Client: The target is uridine kinase from Eubacteriales.

Its sequence is: MESLEALLELLTPLARLGRPALAAIDGRCGSGKSTLAGLAAHRLGCPLFHMDDFFLPPALRTQERYAAPGGNVHYERVEAELLRPLRETGAACFRPFDCRSMDFSAPIRAELTGLALVEGSYALHPALRGWYDRAVFLTCSPGEQRLRLLAREGPKRLPAFLERWIPLEEAYFQSTGLPGGCDLVLDTTP

The starting minibinder is: MEEYPMNITKKQFERLLELFRDRIKRIRILSDGKTVVDIAVDGEVRWRLIYDKKTDELTVEEL

Here is the predicted structure of the unmutated complex.
């Protein structure tokens, strides 16, 4: 609850302005980004968008793309289909990528009239950072992260997180200097 | 049945049980002192934790 209160304290003034605003919630996998962002969006009555809708399509899943810090997300589509249209026209129509079908799902229409939140790993990618009015970063200790991922994913999937996905995230944080420059950094370690 | 060994402390094991919460179906203490915990996945026991406090070793089995 302390983390939710701090987040609401940051975002409530923005939500009360009565004009378009965007806030990003980035951070470590296992830190609770999706849950916290969902609770905040519910409390504020504002739209919530997910970086998980913008996974790389198959044609971009190359070794070179993954090796680039922050390359594990289709940030070009986030800008082109979501952030730029929302800011420039007040409306967007974006295509979620569904990793189960390995294809795009039906377009989603959205409007930006007040505050909206964008949550997920890589939300603060340098190509996207300039679109946001507020930047939030969630973290937890490596030990807690490992336990949360074991409980969520199970023992078979955990090694991929420890050996691949977490190192890619850490390279991105190192390259960008995150959480430096964020308006709020929340540590969810109990 | 696949087994996945790792090292964790007693405190980390207790935290892991908290994270599993209502998915825990059974806890047993064996005669050698090991703790065995059955975990439900989608309503059926699919994972088993075996914790040895003497060695700080956790094995997770997929059933």
């Amino acid at each position: 609850m302390e983390s939710l209160e701090a987040l609401l304290e940051l975002l409530t003034p923005l939500a009360r302005l009565g004009r378009p605003a965007l806030a990003a919630i980035d951070g470590r996998c296992g830190s609770g980004k999706s849950t916290l962002a969902g609770l905040a969006a519910h409390r504020l009555g504002c739209p919530l968008f997910h970086m998980d809708d913008f996974f790389l399509p198959p044609a971009l899943r190359t070794q070179e793309r993954y090796a680039a810090p922050g390359g594990n997300v289709h940030y070009e589509r986030v800008e082109a289909e979501l952030l730029r249209p929302l800011r420039e026209t007040g409306a967007a129509c974006f295509r979620p990528f569904d990793c189960r079908s390995m294809d795009f799902s039906a377009p989603i229409r959205a409007e930006l009239t007040g505050l909206a939140l964008v949550e997920g790993s890589y939300a603060l990618h340098p190509a996207l950072r300039g679109w946001y009015d507020r930047a939030v970063f969630l973290t937890c200790s490596p030990g807690e992260q490992r336990l949360r991922l074991l409980a969520r994913e199970g023992p078979k999937r955990l090694p991929a997180f420890l050996e691949r996905w977490i190192p890619l995230e850490e390279a991105y944080f190192q390259s960008t200097g995150l959480p430096g420059g964020c308006d709020l950094v929340l540590d969810t370690t109990p | 049945m696949e087994e996945y060994p790792m090292n964790i402390t007693k405190k980390q094991f207790e935290r892991l049980l908290e994270l599993f919460r209502d998915r825990i179906k059974r806890i047993r203490i064996l005669s050698d002192g090991k703790t065995v915990v059955d975990i439900a996945v989608d309503g059926e026991v699919r994972w088993r934790l075996i914790y040895d406090k003497k060695t700080d070793e956790l094995t997770v089995e997929e059933l």

Consultant: All structures and changes in binding discussed here are predictions, not measurements.

Client: The first variant of the binder is Y4W/F20L/R28Y. What do those positions do, and how does it fare?

Consultant: Y4, on the binder's first strand, rests against target P155 and K156. F20, on its helix, touches target A151, while R28, on the second strand, has no lasting target contact. The variant ranks far worse, so the start remains the parent sequence. No reliable bound arrangement emerges, and the loss cannot be assigned to any one mutation.

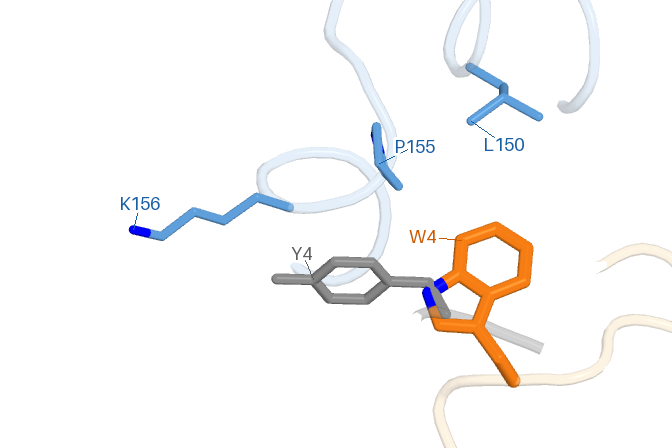
Y4W is overlaid on the parent's pose, with the old side chain gray, the new one orange, and target L150, P155 and K156 blue. Only one of the repeated predictions is pictured each time, with dashes for its possible hydrogen bonds; the discussion ignores those that don't recur across predictions.

Client: What about N7K, also on the first strand?

Consultant: N7 forms a backbone hydrogen bond with target R146. The mutation is predicted to be very damaging. Lysine only grazes R146, and binder Y4 and M6 lose target K156 and L150, respectively. Those losses may outweigh the gains, which are M6 meeting R146 and binder E62 forming a salt bridge with K156.

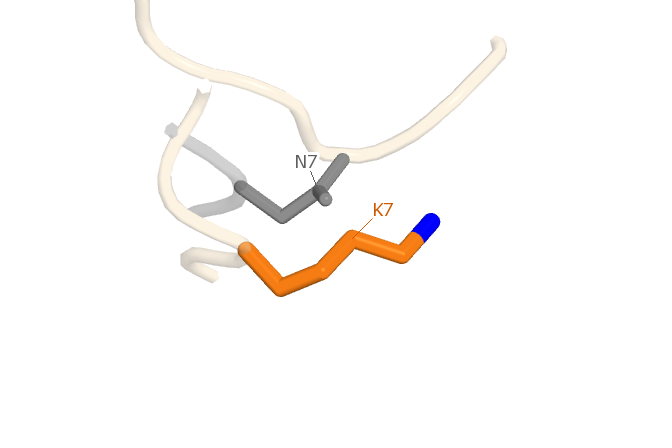
N7K is shown, with no target residue near enough to draw.

Client: How does Y4W/R26E/V60I compare?

Consultant: Y4 lies against target P155 and K156, and V60, on the fifth strand, also meets P155. R26, on the second strand, has no steady partner on the target. This variant outperforms in silico and becomes the parent sequence. W4 and I60 both contact target L150 and P155, binder M6 moves from L150 to target R146, and binder E62 pairs with K156. The larger nonpolar side chains plausibly cover the leucine and proline better, though no mutation is isolated. Evidently, Y4W can belong to either a worse or a better variant.

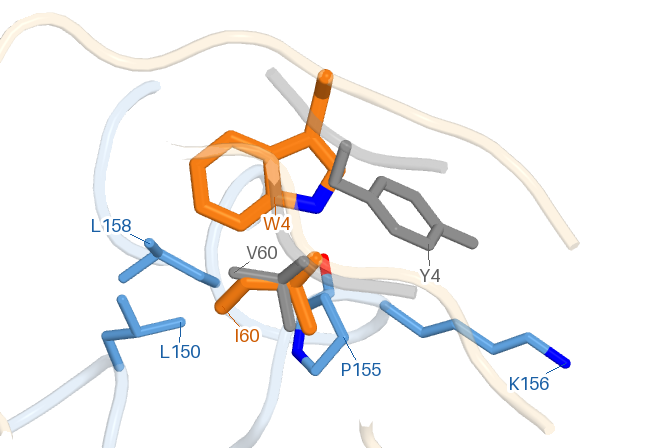
Y4W and V60I are shown with target L150, P155, K156 and L158.

Client: And L58I, on the fifth strand?

Consultant: L58 only brushes target L150. The mutation is predicted to be tolerated, with no clear gain, and is not kept. Isoleucine makes no consistent target contact, suggesting that the light touch contributes little.

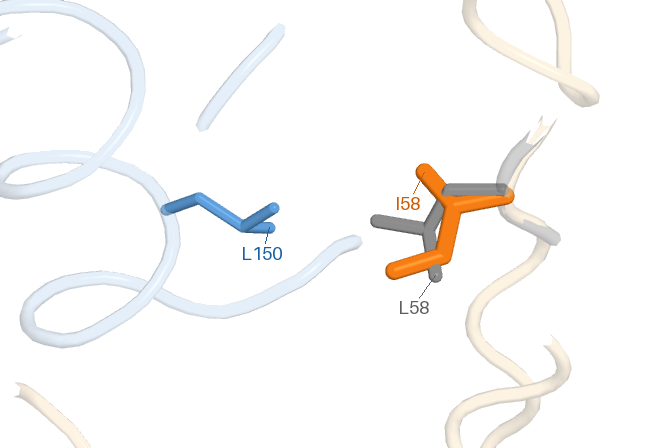
L58I appears beside target L150.

Client: What does the same exchange do in the helix, as L16I?

Consultant: L16 sits against target L147 and L150. The variant ranks worse. Isoleucine keeps L147 but loses L150, perhaps because branching nearer the backbone gives it a poorer shape for spanning both leucines.

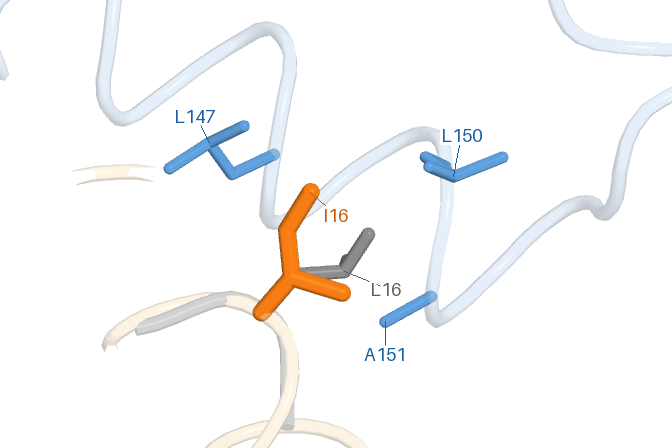
L16I is drawn with target L147, L150 and A151.

Client: What happens with L58P?

Consultant: This again replaces the leucine that skims target L150. The variant is much less likely to bind, by the model. Proline has no stable target contact, and the salt bridge from binder E62 to target K156 disappears. Since isoleucine is tolerated here, the likely trouble is the backbone: proline restricts its angles and lacks the amide hydrogen used in strand pairing.

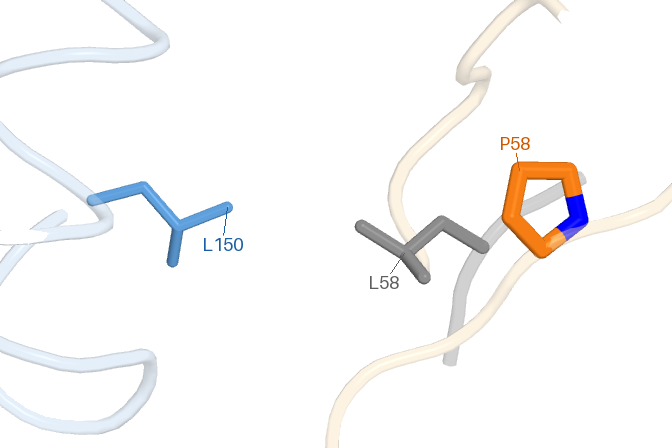
L58P is shown near target L150.

Client: What about I27E, on the second strand?

Consultant: I27 makes no sustained contact with the target. The mutation is predicted to be advantageous and joins the parent sequence. Glutamate makes none either, so the contacts do not explain the gain.

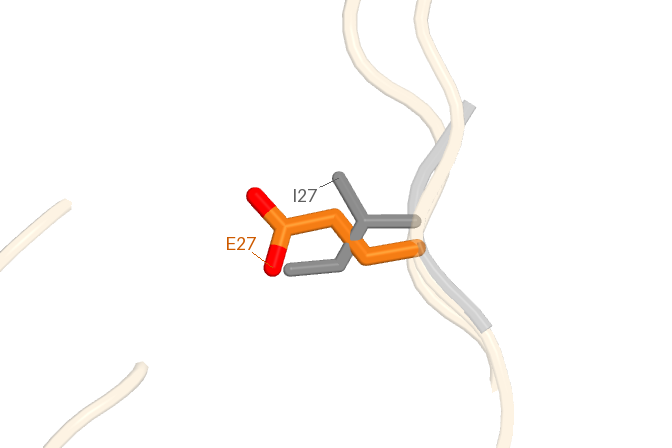
I27E is shown, with no target residue within drawing range.

Client: How does M6L do?

Consultant: M6, on the first strand, now leans on target R146. The variant ranks about the same, and the parent sequence stays. Leucine lightly touches target L150 and L158, while binder W47 gains contact with target E153. Methionine's contact with R146 therefore seems dispensable.

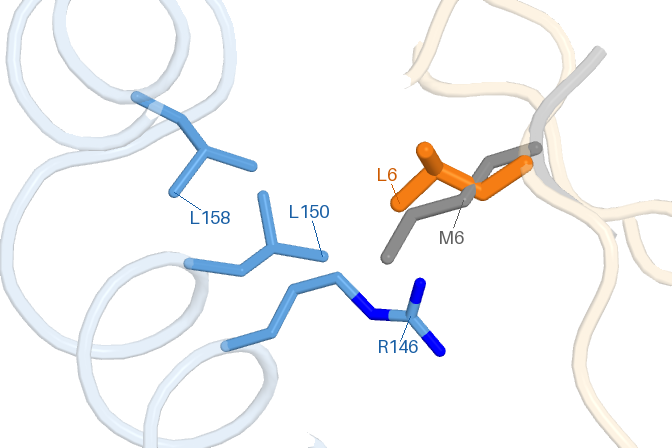
M6L appears with target R146, L150 and L158.

Client: And R15L, in the helix?

Consultant: R15 lies against target E144, L147 and P190 and forms a salt bridge with E144, although the like-charged target R148 is close. The variant underperforms severely in silico, and the binder can no longer be placed with confidence. Arginine offers both a long chain for packing and a charged tip for E144, and leucine probably cannot replace that combination.

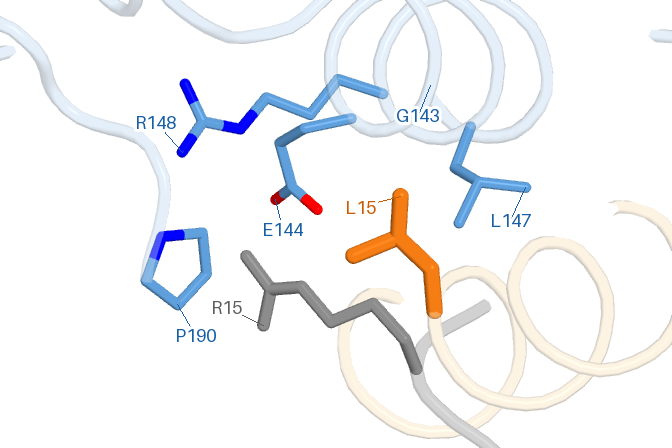
R15L is overlaid on the parent's pose, near target G143, E144, L147, R148 and P190.

Client: One turn along the helix, what does L19G do?

Consultant: L19 nestles against target L147 and R148. This variant ranks far worse. Glycine hardly reaches target A151, and binder R15 loses L147, although binder L16 picks up A151. Removing the side chain likely leaves a gap in the interface, and glycine's flexibility may also loosen the helix.

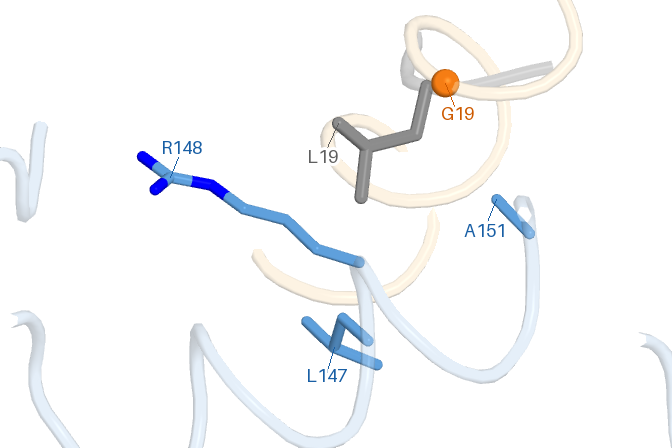
L19G is drawn with target L147, R148 and A151.

Client: What about L49Y, on the fourth strand?

Consultant: L49 has no regular contact with the target. The variant is more likely to bind, by the model, and becomes the parent sequence. Tyrosine reaches target L150, so its longer, aromatic side chain may extend the nonpolar interface. Elsewhere, binder W47 trades target G154 for K156, and binder M6 and E62 lose their packing against target R146 and K156, respectively.

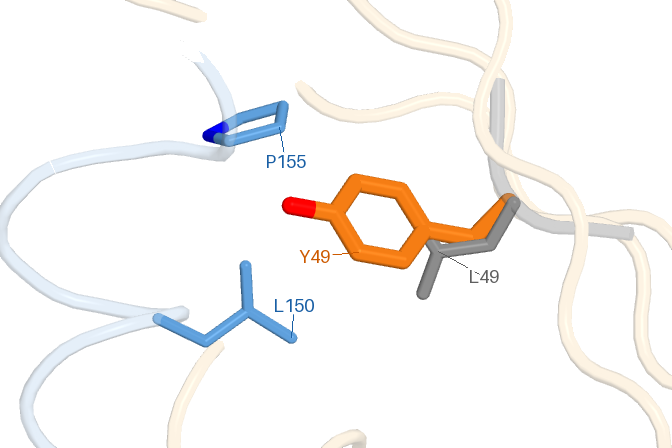
L49Y is shown with target L150 and P155.

Client: How does Q12E fare?

Consultant: Q12, in the helix, touches target L147. The variant ranks better, and the mutation is carried forward. Glutamate is nearly the same size and keeps that contact. Its negative charge might suit the nearby target R146, but no new salt bridge appears, so the contacts leave the gain unexplained.

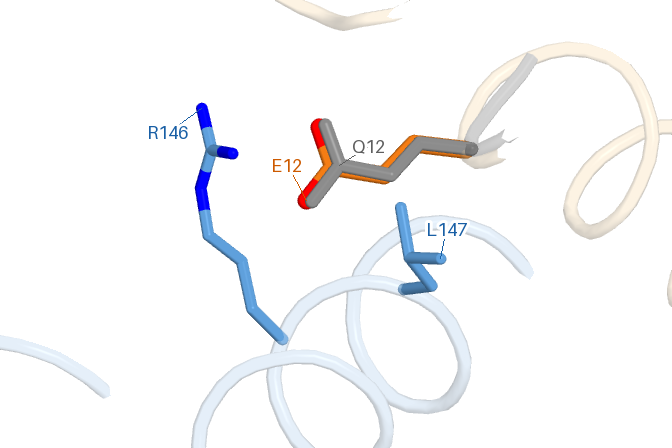
Q12E appears beside target R146 and L147.

Client: What is the effect of F20W?

Consultant: The ring of F20 rests on target A151. The mutation is predicted to be damaging. Tryptophan still meets A151, but binder L16 shifts from that alanine to target L147. The bulkier ring may disturb how the neighbouring helix residues sit.

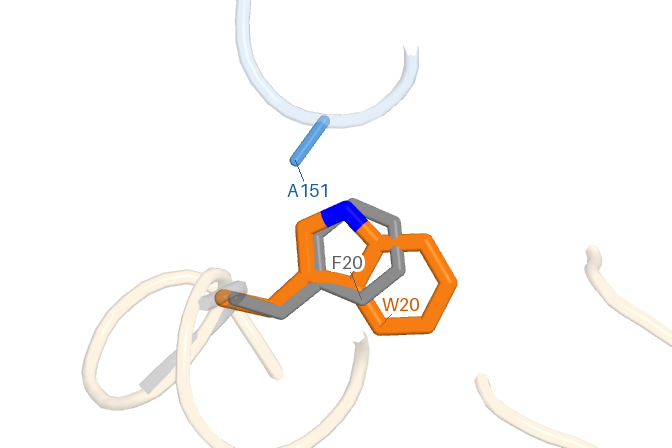
F20W is drawn with target A151.

Client: And F20Y?

Consultant: It replaces the same phenylalanine on target A151, and it also underperforms in silico. Tyrosine keeps A151 and adds a hydrogen bond to the backbone of target L150. Binder M6 gains L150, but binder Y49 loses it and L16 again loses A151. Both larger rings thus seem to unsettle nearby packing, and an extra hydrogen bond need not make up for that.

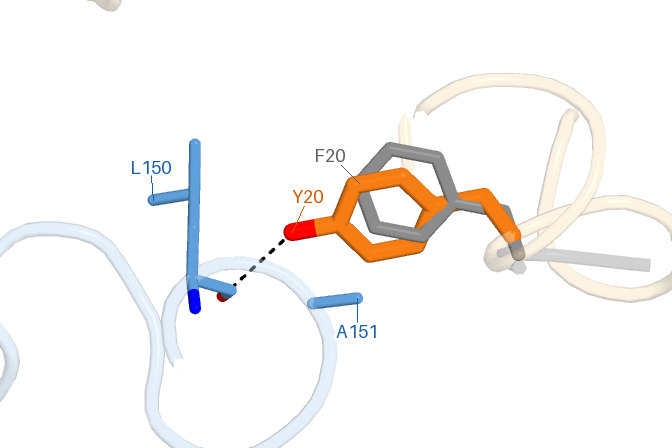
F20Y is shown with target L150 and A151.

Client: How does E12L/L16M/L58Q compare?

Consultant: In the parent sequence, E12 touches target L147, L16 meets target L150 and A151, and L58 just grazes L150. The combination is predicted to be very damaging. It yields no trustworthy complex, so there are no new contacts to interpret. Losing the charge, reshaping position 16 or putting a polar group at position 58 could each contribute.

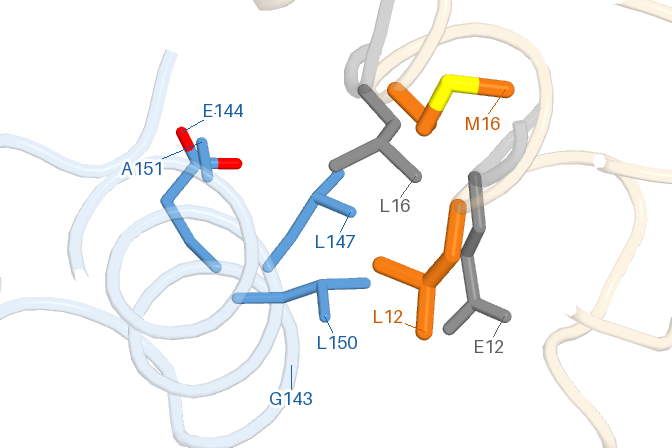
L16M and E12L appear with target G143, E144, L147, L150 and A151.

Client: What about L16F alone?

Consultant: L16 spans target L150 and A151. The variant is less likely to bind, by the model. Phenylalanine holds only L150, binder I60 loses that residue, and binder W4 moves to it from target K156. Binder M6 gains contact with target R146, and E12 forms a salt bridge to it. As with isoleucine, a different shape seems to fit less well, even though it is still hydrophobic.

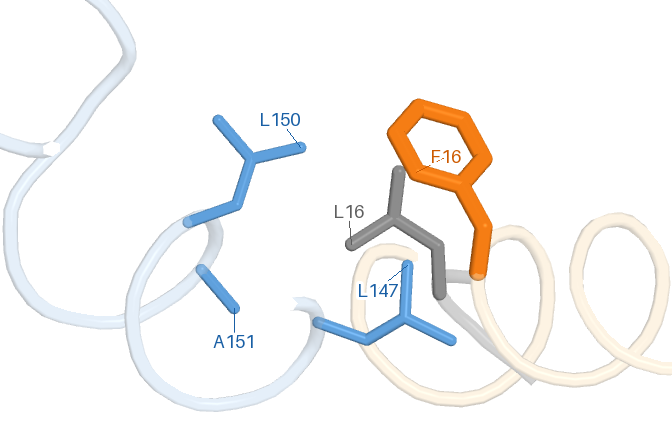
L16F is drawn with target L147, L150 and A151.

Client: How does M6H do?

Consultant: At this point M6 makes only glancing contact with target R146 and L150. The variant ranks worse. Histidine finds no steady partner on the target, and binder W4 loses target K156. Given that leucine is tolerated, this position may prefer an aliphatic side chain to a polar ring.

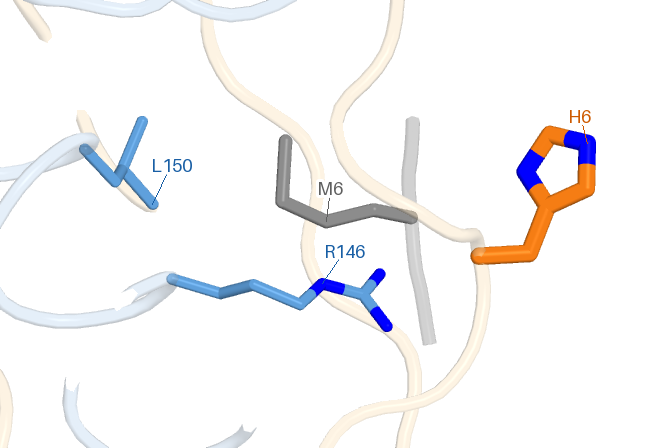
M6H is shown near target R146 and L150.

Client: Which design is best overall?

Consultant: The one carrying Y4W/Q12E/R26E/I27E/L49Y/V60I. It ranks far better than the start, and its interface is predicted with confidence.

Its sequence is: MEEWPMNITKKEFERLLELFRDRIKEERILSDGKTVVDIAVDGEVRWRYIYDKKTDELTIEEL

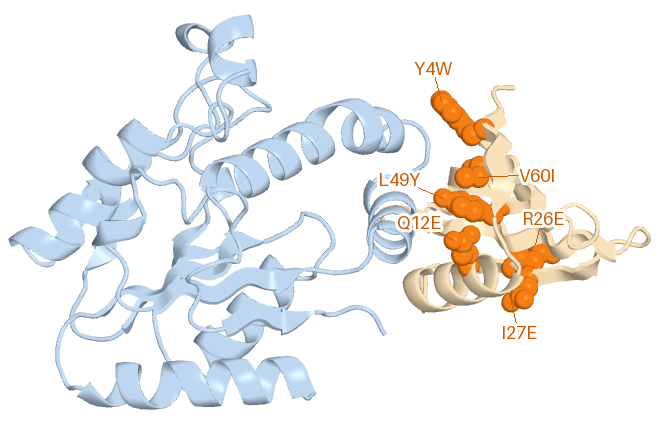
The whole final complex is shown with the target pale blue, the binder pale orange and the side chains that differ from the start as orange spheres.

Client: So what does this target want from a binder?

Consultant: The predictions favor nonpolar cover over target L147, L150 and A151, in a helix, and P155, in the following loop. On the binder's helix, that means leucines at 16 and 19 and phenylalanine at 20. On its strands, it means large hydrophobic or aromatic side chains: Y49 against L150, I60 across L150 and P155, and W4 and W47 against P155 and K156. Of those strand residues, only Y49 is supported by a mutation made alone.

Around that patch, the predictions favor polar partners. Binder R15 pairs with target E144, binder E62 pairs with target K156, and binder R23 hydrogen bonds to the backbone of A151, though positions 23 and 62 are never varied. Glutamate is also preferred at binder positions 12 and 27, for reasons the contacts do not settle.

The changes to avoid in the binder, by the model, are leucine in place of R15, glycine at 19, isoleucine or phenylalanine at 16, larger rings at 20, lysine at 7, histidine at 6 and proline in the strand at 58.